The target is a gamma-glutamylcyclotransferase AIG2-like domain-containing protein from Sphingomonadaceae, possibly a single domain of it: MRLFFYGTLRPDADTPMARWIAARSIRAEPGEVPGRLYAVPDTRGWYPALVPGSGQVRGVLCDLRLRPGDLARLDTYEGREYRRLALPVRTSAGRVTAQAYIWRKGLPDGPTIGPDFLEWLHGIRGVAYSPSRTSWRQGLRQAQPERI

The starting binder was an antibody Fv: VH: EVQLVESGGGLVQPGGSLRLSCAASGFTISDYPMNWVRQAPGKGLEWVGEIESFFDDYTTHYAESVKGRFTISRDDSKNSLYLQMNSLKTEDTAVYYCARLPRGLSIKGSGLSLFDPWGQGTTVTVSS VL: DIVMTQTPLSLSVTPGQPASISCKSSQSLVLEGVRTFLNWVLQKPGQSPQRLIYEASNRASGVPDRFSGSGSGTDFTLKISRVEAEDVGVYYCMQSLDLYTFGQGTKLEIK

Predicted complex (target, then binder):
């Protein structure tokens, strides 16, 4: 399955989810898609939102060998903020159709950034978002409040 | 600096049990797949088993030679990996290493799949 | 299970001379024509094993460029262009396609 990652799931990012993707990657190569990036702040770090529009967004095109249930876990992890859509991805070898997680609703709550989330994050010396262990067990990007 | 230190080796009789420990420092052990590898005296390396990261539900895998007798576990509060060895045989006599599987992806190539770091090893002797 | 076979099992080399070690697998270690799950590990005398080569031909960080890996499918080779005293030890190939299996090891000694 072909997926394009532009944020914290990029297999070259230093996050647990990046390692999870890297372990399933048969091939990974640089790519670009049309749109604009926003940076969304969270207490656990920054994550990007890809919004349709003019401009280019850099990321990694991955050929994945997913385990049973992995795709459902990814879709649940991205949650209600994103939807998975097919996009043309431009690579040095040409254009390839791949799936990507696109911001679902309205404007993201945060600043616009340049075309590369990891370069922006490094430039501000920021921390990439990682899920809490509780949210991961729930299959969510952010944990639901625990009941007492 | 990332480091692994094994302990708990010793002399045990055939049919006995032993628990090995592996303490991690410089990284969070539950973020990575962890492995046990052994080396019998004068012999080569033999993979024993793997426990996957927290993000893959700590799924375990074992070599056929130890399946059903050995159990890998971890204690995240102590940043430690364990190997419970039951029904020990003389063939289980070896130095036991723990090793981390660091997983990353270079844009220039494929992801890294080599064990790093390795611990110093702990010796298990199964003898009557 | 994937069986890994190394040749030779022992190698004695004059310093400055080349060395070559062969590793054969019982099945292809290439996944979908892209990734090669063959690795090389070095164990120096009295030390724990250490990484050397990953994915057949890529040197791990800190490995000198006199080490090179090659091969595809089932046949792989580790070469040392000029053997140095610090290169003594046992060299293992290891498949990582289906769990992990080591070759028998090749002991490298200096004459």
């Amino acid at each position: 399955m072909r997926l394009f990652f532009y944020g914290t799931l990029r297999p070259d990012a230093d996050t647990p989810m990046a390692r999870w993707i890297a372990a399933r990657s048969i091939r990974a190569e640089p790519g670009e898609v049309p749109g604009r990036l926003y940076a969304v702040p969270d207490t656990r770090g920054w994550y990007p939102a890809l919004v349709p529009g003019s401009g280019q967004v850099r990321g990694v095109l991955c050929d994945l060998r997913l385990r049973p249930g992995d795709l459902a876990r990814l879709d649940t992890y991205e949650g209600r903020e994103y939807r998975r859509l097919a996009l043309p991805v431009r690579t040095s070898a040409g254009r390839v159709t791949a799936q990507a997680y696109i911001w679902r609703k309205g404007l993201p709550d945060g600043p616009t950034i340049g075309p590369d989330f990891l370069e922006w994050l490094h430039g501000i010396r920021g921390v990439a978002y990682s899920p809490s262990r509780t949210s991961w067990r729930q299959g969510l990007r952010q944990a639901q409040p625990e009941r007492i | 600096e990332v480091q692994l230190v094994e302990s708990g080796g010793g002399l045990v009789q055939p049919g006995g049990s032993l628990r090995l420990s592996c303490a991690a420092s410089g990284f969070t052990i539950s973020d990575y797949p962890m492995n046990w590898v052994r080396q019998a005296p004068g012999k080569g390396l033999e993979w024993v088993g793997e426990i996957e990261s927290f993000f893959d539900d700590y799924t375990t895998h074992y070599a056929e030679s130890v399946k059903g007798r050995f159990t890998i576990s971890r204690d995240d509060s102590k940043n430690s990996l364990y190997l419970q060895m039951n029904s020990l045989k003389t063939e289980d006599t070896a130095v036991y290493y723990c090793a981390r599987l660091p997983r990353g992806l270079s844009i220039k190539g494929s992801g890294l799949s080599l064990f790093d770091p390795w611990g110093q090893g702990t010796t298990v002797t199964v003898s009557s | 299970d994937i069986v890994m076979t190394q040749t030779p099992l022992s190698l004695s080399v004059t310093p400055g001379q080349p060395a070559s070690i062969s590793c054969k697998s019982s099945q292809s270690l290439v996944l979908e024509g892209v990734r090669t799950f063959l690795n090389w590990v070095l164990q120096k005398p009295g030390q724990s094993p250490q990484r050397l080569i990953y994915e057949a031909s890529n040197r791990a960080s800190g490995v000198p460029d006199r080490f090179s890996g090659s091969g595809s499918g089932t046949d792989f080779t580790l070469k040392i262009s000029r053997v140095e005293a610090e290169d003594v030890g046992v060299y293992y190939c290891m498949q990582s396609l289906d769990l992990y299996t080591f070759g028998q090891g090749t002991k490298l000694e200096i004459k």

At the starting site, VH CDR-H1 and CDR-H2 met an arginine-rich surface, forming salt bridges with the target's Arg19, Arg24, Arg67 and Arg133. CDR-H3 reached the target's Pro11, Ala28 and Val60, while VL CDR-L1 gathered around its strand residue Ile26.

Numbering is sequential along each chain. Binder residues always carry VH or VL, and unmarked residues belong to the target. All structures and outcomes here were computed, and none was tested by experiment.

The first candidate combined VH L112Y with VL E32S. The leucine had no stable target contact, and the glutamate rested against Ile26. Following these mutations, the Fv was predicted to bind much more weakly. No reliable pose emerged, so contacts could not explain the loss.

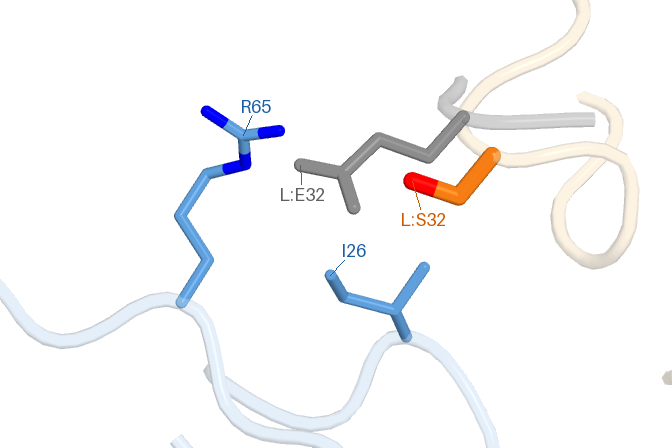
VL E32S, overlaid on the earlier pose near target Ile26 and Arg65, with the old side chain gray, the new one orange and target residues blue. Only one of the repeated predictions is pictured each time, with dashes for its possible hydrogen bonds; the description keeps to bonds found in a majority of the models.

Next, VH P102L and G111L changed two CDR-H3 residues that had no lasting hold on the target. They yielded a far tighter predicted binder, which became the running best. VH Leu102 still made no steady contact, but VH Leu111 settled against Ala22, Ser25, Ile26, Arg27 and Ala28, where a helix gives way to a strand. Covering that patch with a hydrophobic side chain probably drove the gain, although neither mutation was tested alone.

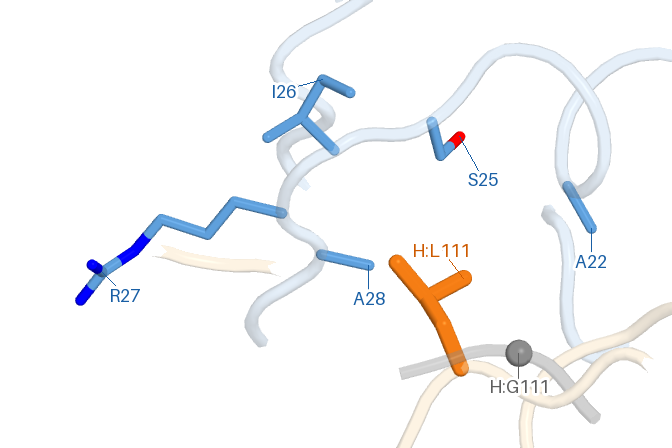
VH G111L beside target Ala22, Ser25, Ile26, Arg27 and Ala28.

VH L111S then shortened that leucine, while VL V34R replaced a valine touching Ile26. The pair was expected to weaken binding sharply. VH Ser111 left the patch uncovered, and VL Arg34 put a positive charge beside Arg27. Both lost packing and repulsion could have contributed.

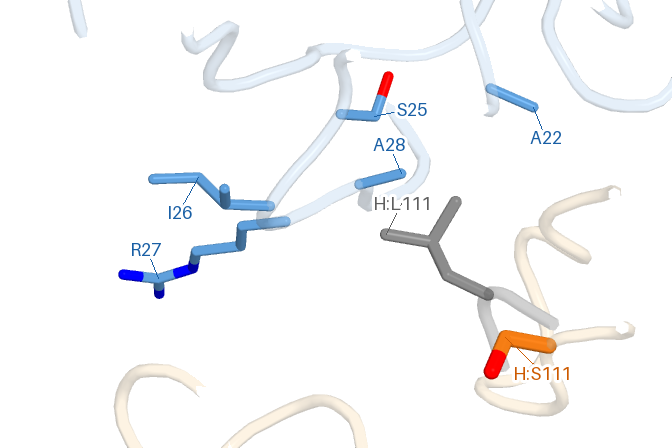
VH L111S with target Ala22 and Ser25 through Ala28.

Another candidate paired VH F54L with R103S. The phenylalanine had touched Arg133 and Trp136, and the arginine had lain against Ala23, close to Arg67. With these mutations, the Fv bound more strongly in the model and became the running best. VH Leu54 kept only Arg133, while VH Ser103 kept Ala23 without bringing like charges together. A small neutral residue may suit these positive surroundings better.

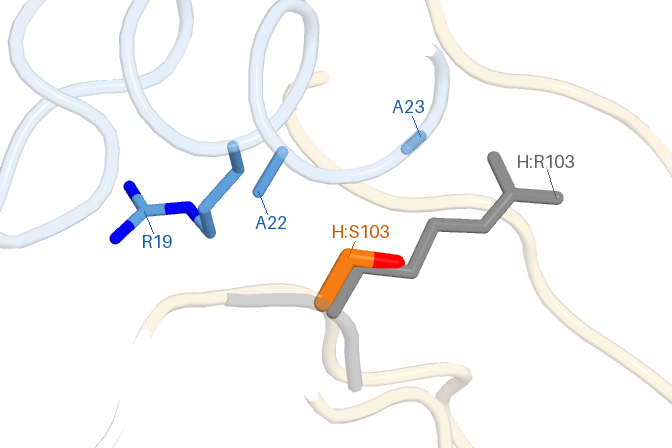
VH R103S near target Arg19, Ala22 and Ala23.

VH L54W enlarged the leucine on Arg133, and VL R35N replaced an arginine that touched Ile26 and hydrogen-bonded to the Ser25 backbone. The result was a much looser predicted binder. VH Trp54 spread over Pro131, Ser132, Arg133 and Trp136, and VL Asn35 added a bond to the Ile26 backbone. VL Glu32 lost a salt bridge to Arg65, but the contacts did little else to explain so large a drop.

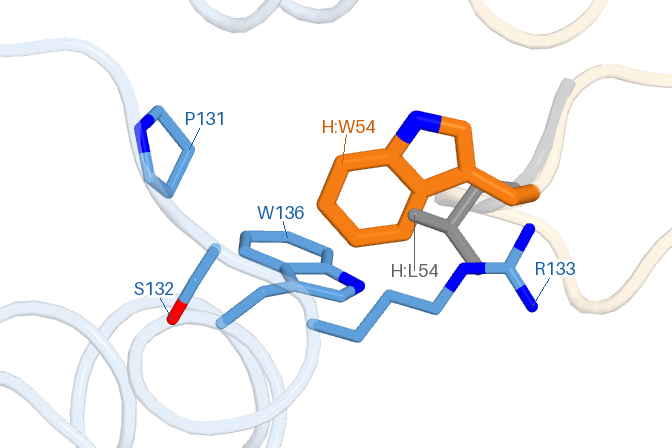
VH L54W with target Pro131, Ser132, Arg133 and Trp136.

VH Y32W and F55W followed. The tyrosine had hydrogen-bonded to Arg19, and the phenylalanine had packed against Pro16, Pro131 and Trp136. The mutations were expected to weaken binding. Both tryptophans preserved the packing, and VH Trp55 added backbone hydrogen bonds, but the tyrosine's bond disappeared, as did a backbone bond between VH Leu105 and Pro11. The larger rings may have disturbed the fit.

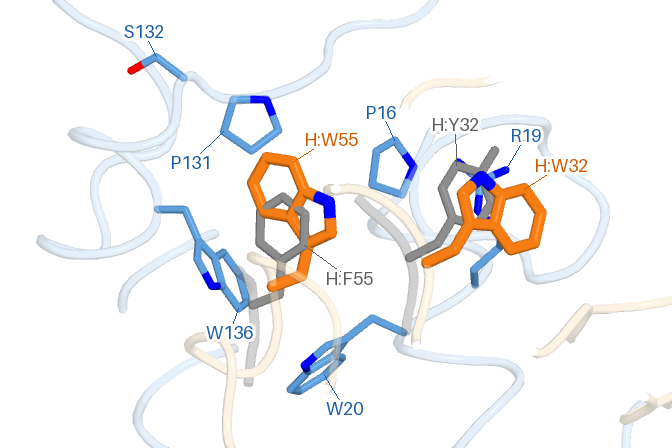
VH F55W and Y32W among target Pro16, Arg19, Trp20, Pro131, Ser132 and Trp136.

VH E52Y removed a salt-bridge partner of Arg67, while VH L111W replaced the leucine on the helix-to-strand patch. After this change, predicted binding was far weaker, and the complex could not be modelled with confidence. Lost charge pairing and an oversized ring were both plausible causes.

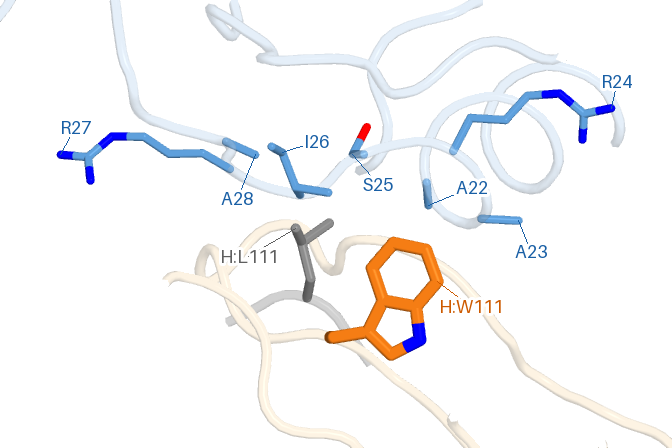
VH L111W overlaid on the earlier pose, with target Ala22 through Ala28.

The next candidate carried VH S103R, at the serine touching Ala23, and VL E32S, at the glutamate that touched Ile26 and paired with Arg65. It came out as a looser binder in the model. The packing survived, but VH Arg103 again sat near Arg67 and the Arg65 salt bridge was gone, suggesting an electrostatic cost.

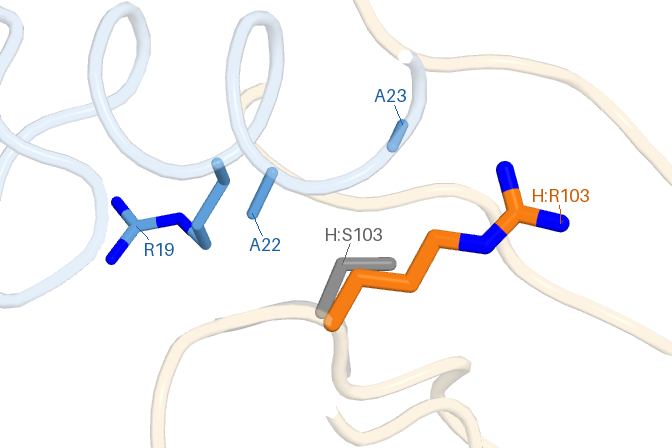
VH S103R beside target Arg19, Ala22 and Ala23.

VH S103R was also tried with L111K, altering the contacts on Ala23 and the neighbouring patch together. This was expected to weaken binding greatly. VH Lys111 only grazed Ala22 and Ala23, and VH Arg103 approached Arg67. Lysine's length apparently could not substitute for leucine's compact hydrophobic tip.

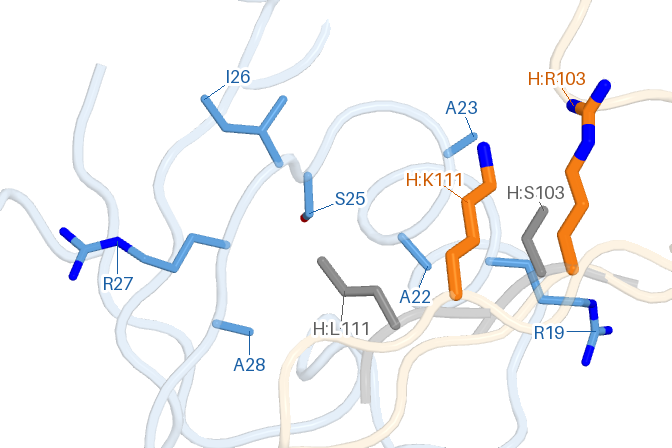
VH L111K and S103R with target Arg19, Ala22, Ala23 and Ser25 through Ala28.

VH F55W and L111Q changed the ring on Pro16, Pro131 and Trp136 along with the same leucine. With both in place, the Fv was predicted to bind far more weakly. VH Trp55 gained backbone hydrogen bonds to Trp20, Arg73 and Trp136, but VH Gln111 merely brushed Ala22 and Ser25. The extra bonds seemingly could not repay the lost packing.

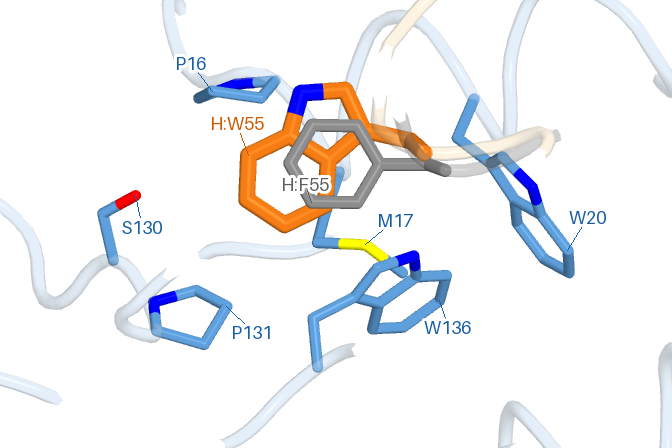
VH F55W near target Pro16, Met17, Trp20, Ser130, Pro131 and Trp136.

Then came VH L54F, F55P and L112Y. VH Leu54 had touched Arg133, VH Phe55 had touched Pro16, Pro131 and Trp136, and VH Leu112 had no regular partner. Together they yielded a tighter predicted binder, the new running best. VH Phe54 now met Tyr77 and Pro131. VH Pro55 nestled against the helix residues Pro16, Met17 and Trp20, with a backbone hydrogen bond to Arg73, and VH Tyr112 reached Ile148 at the target's C-terminus.

The effects spread. VH Arg100 paired with Glu146, VH Asp31 bonded to Ser132, and VH Ser103 moved from Ala23 to Arg19, while the salt bridges to Arg67 were lost. Proline may have reshaped CDR-H2 as tyrosine helped engage the tail, but the credit belonged to the whole set.

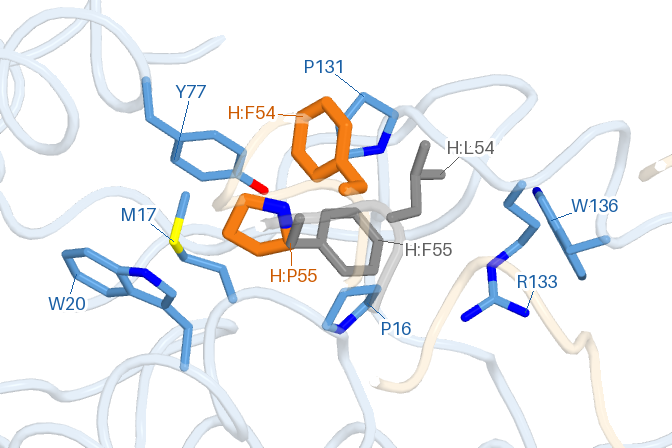
VH F55P and L54F with target Pro16, Met17, Trp20, Tyr77, Pro131, Arg133 and Trp136.

On that background, VH G104F replaced a glycine skimming Pro11 and Ala22, and VH S106R replaced a serine against Ile148. The pair was expected to weaken binding substantially. Neither new side chain found a stable contact, and hydrogen bonds from CDR-H1 to Arg19 and Ser132 were lost. This stretch of CDR-H3 may have little room for bulk.

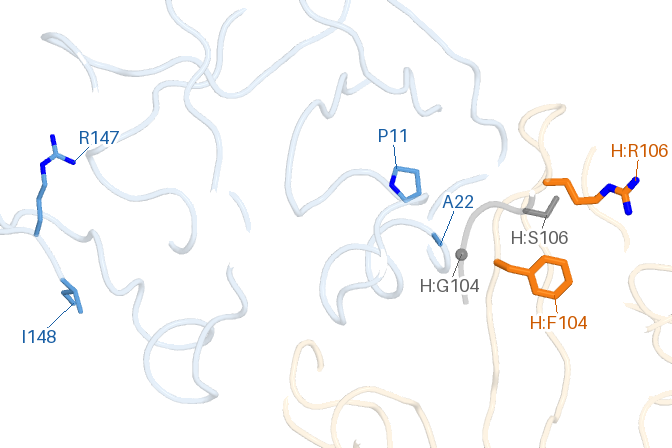
VH G104F and S106R near target Pro11, Ala22, Arg147 and Ile148.

VH L105M, L111D and S113Y came together. VH Leu105 had bonded to the Pro11 backbone and packed against Pro11, Asp12, Ala28 and Val60, VH Leu111 had covered its patch, and VH Ser113 had grazed Ala23. Following the mutations, modelled binding was much weaker and the pose shifted. VH Met105 touched Pro11, Ser25 and Ala28, while the other two held no steady contact. Putting a charge where leucine had packed was a likely contributor.

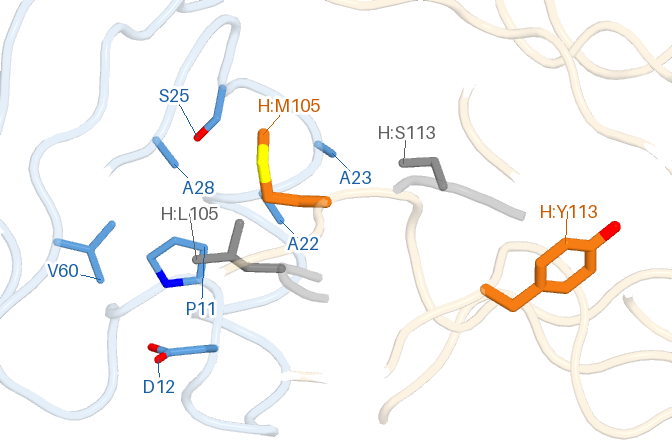
VH L105M and S113Y with target Pro11, Asp12, Ala22, Ala23, Ser25, Ala28 and Val60.

VH F54M, S106E and S113Y altered the ring on Tyr77 and Pro131, the serine on Ile148 and the serine near Ala23. They gave a looser predicted binder. VH Met54 lay along Pro131, Ser132, Arg133 and Trp136, VH Glu106 lost Ile148, and VH Tyr113 leaned on Ala23. The Glu146 salt bridge also broke, so releasing Tyr77 and the tail may have outweighed the new packing.

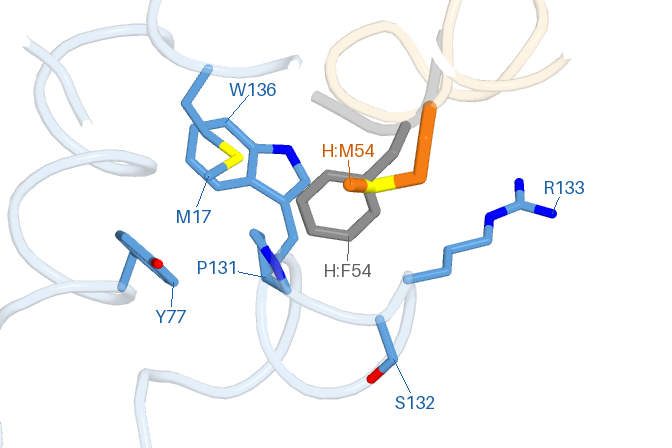
VH F54M among target Met17, Tyr77, Pro131, Ser132, Arg133 and Trp136.

VH D31N neutralized an aspartate contacting Pro16, Arg19 and Ser132, while VH S103D replaced the serine against Arg19. The combination was expected to weaken binding. VH Asn31 retained only Pro16, and VH Asp103 touched Arg19 and Ala23 without forming a salt bridge. Moving the charge apparently sacrificed hydrogen bonds for little return.

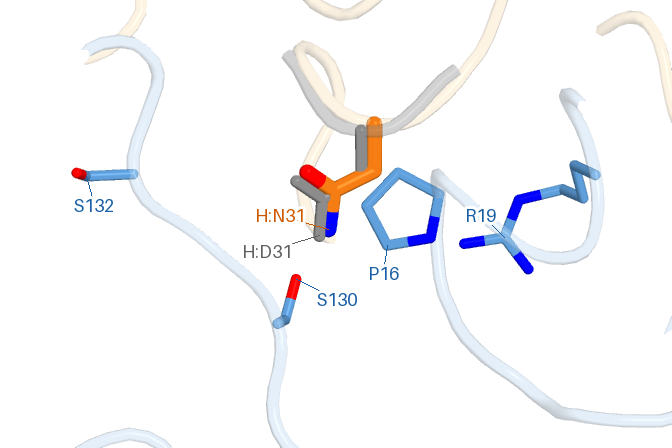
VH D31N beside target Pro16, Arg19, Ser130 and Ser132.

VH S103R, again at the serine on Arg19, was paired with VL L97R, at a leucine with no consistent target contact. With these, the Fv bound more weakly in the prediction. VH Arg103 switched to Ala23, VL Arg97 found no partner, and CDR-H2 lost its Tyr77 contact and its backbone bond to Arg73. The longer side chain at VH 103 may have unsettled the neighbouring loops.

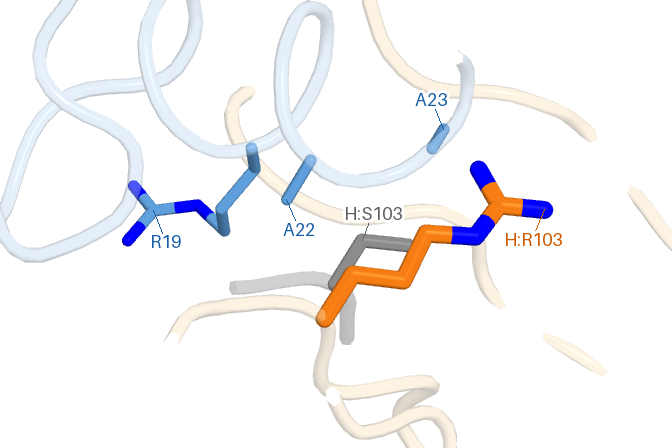
VH S103R with target Arg19, Ala22 and Ala23.

VH G109V changed a glycine just reaching Ala28, and VL Y54W changed a framework tyrosine resting on Ile148. They produced a looser binder in the model. VH Val109 picked up Pro30, but VL Trp54 lost Ile148 and VH Ile107 let go of Arg147, again suggesting that the grip on the tail mattered.

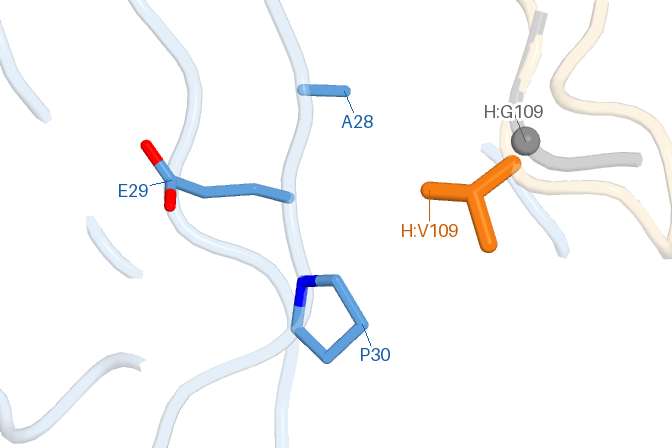
VH G109V near target Ala28, Glu29 and Pro30.

The best design overall carried VH F55P, P102L, R103S, G111L and L112Y, with VH Phe54 restored and VL unchanged. Its interface was modelled confidently, and it was predicted to bind far better than the start.

Its sequence was: VH: EVQLVESGGGLVQPGGSLRLSCAASGFTISDYPMNWVRQAPGKGLEWVGEIESFPDDYTTHYAESVKGRFTISRDDSKNSLYLQMNSLKTEDTAVYYCARLLSGLSIKGSLYSLFDPWGQGTTVTVSS VL: DIVMTQTPLSLSVTPGQPASISCKSSQSLVLEGVRTFLNWVLQKPGQSPQRLIYEASNRASGVPDRFSGSGSGTDFTLKISRVEAEDVGVYYCMQSLDLYTFGQGTKLEIK

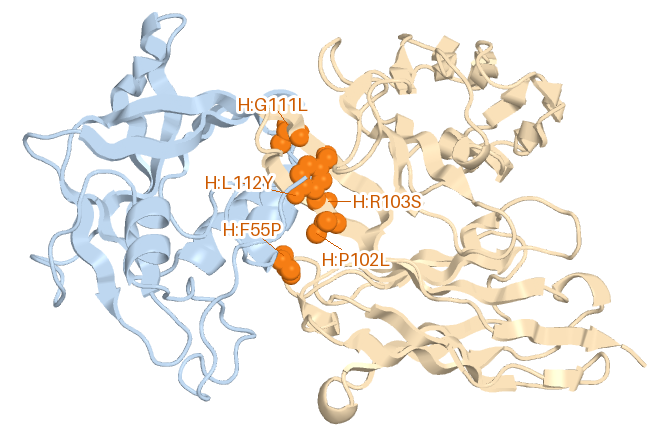
The final complex, with the target pale blue, the binder pale orange and side chains that differ from the start shown as orange spheres.

Because mutations always came in groups, the preferences at single positions are inferences. The predictions most clearly favor a medium-sized hydrophobic side chain at VH 111, covering Ala22 and Ser25 through Ala28. Every candidate that traded this leucine for something polar, charged or much larger fared far worse. Around it, the favored design holds Pro11 and Val60 with aliphatic VH Leu105 and surrounds Ile26 with VL CDR-L1.

Along the helices, the predictions favor VH Phe54 together with compact Pro55, small neutral VH Ser103, and the polar bonds of VH Asp31, Tyr32 and Asp56. At the tail, they favor VH Arg100 opposite Glu146, with VH Leu102, Ser106, Tyr112 and Leu114 and VL Tyr54 enclosing Ile148. They argue against adding positive charge near the target's arginines, crowding VH 104 and 106, and reaching for tryptophan simply to gain contacts.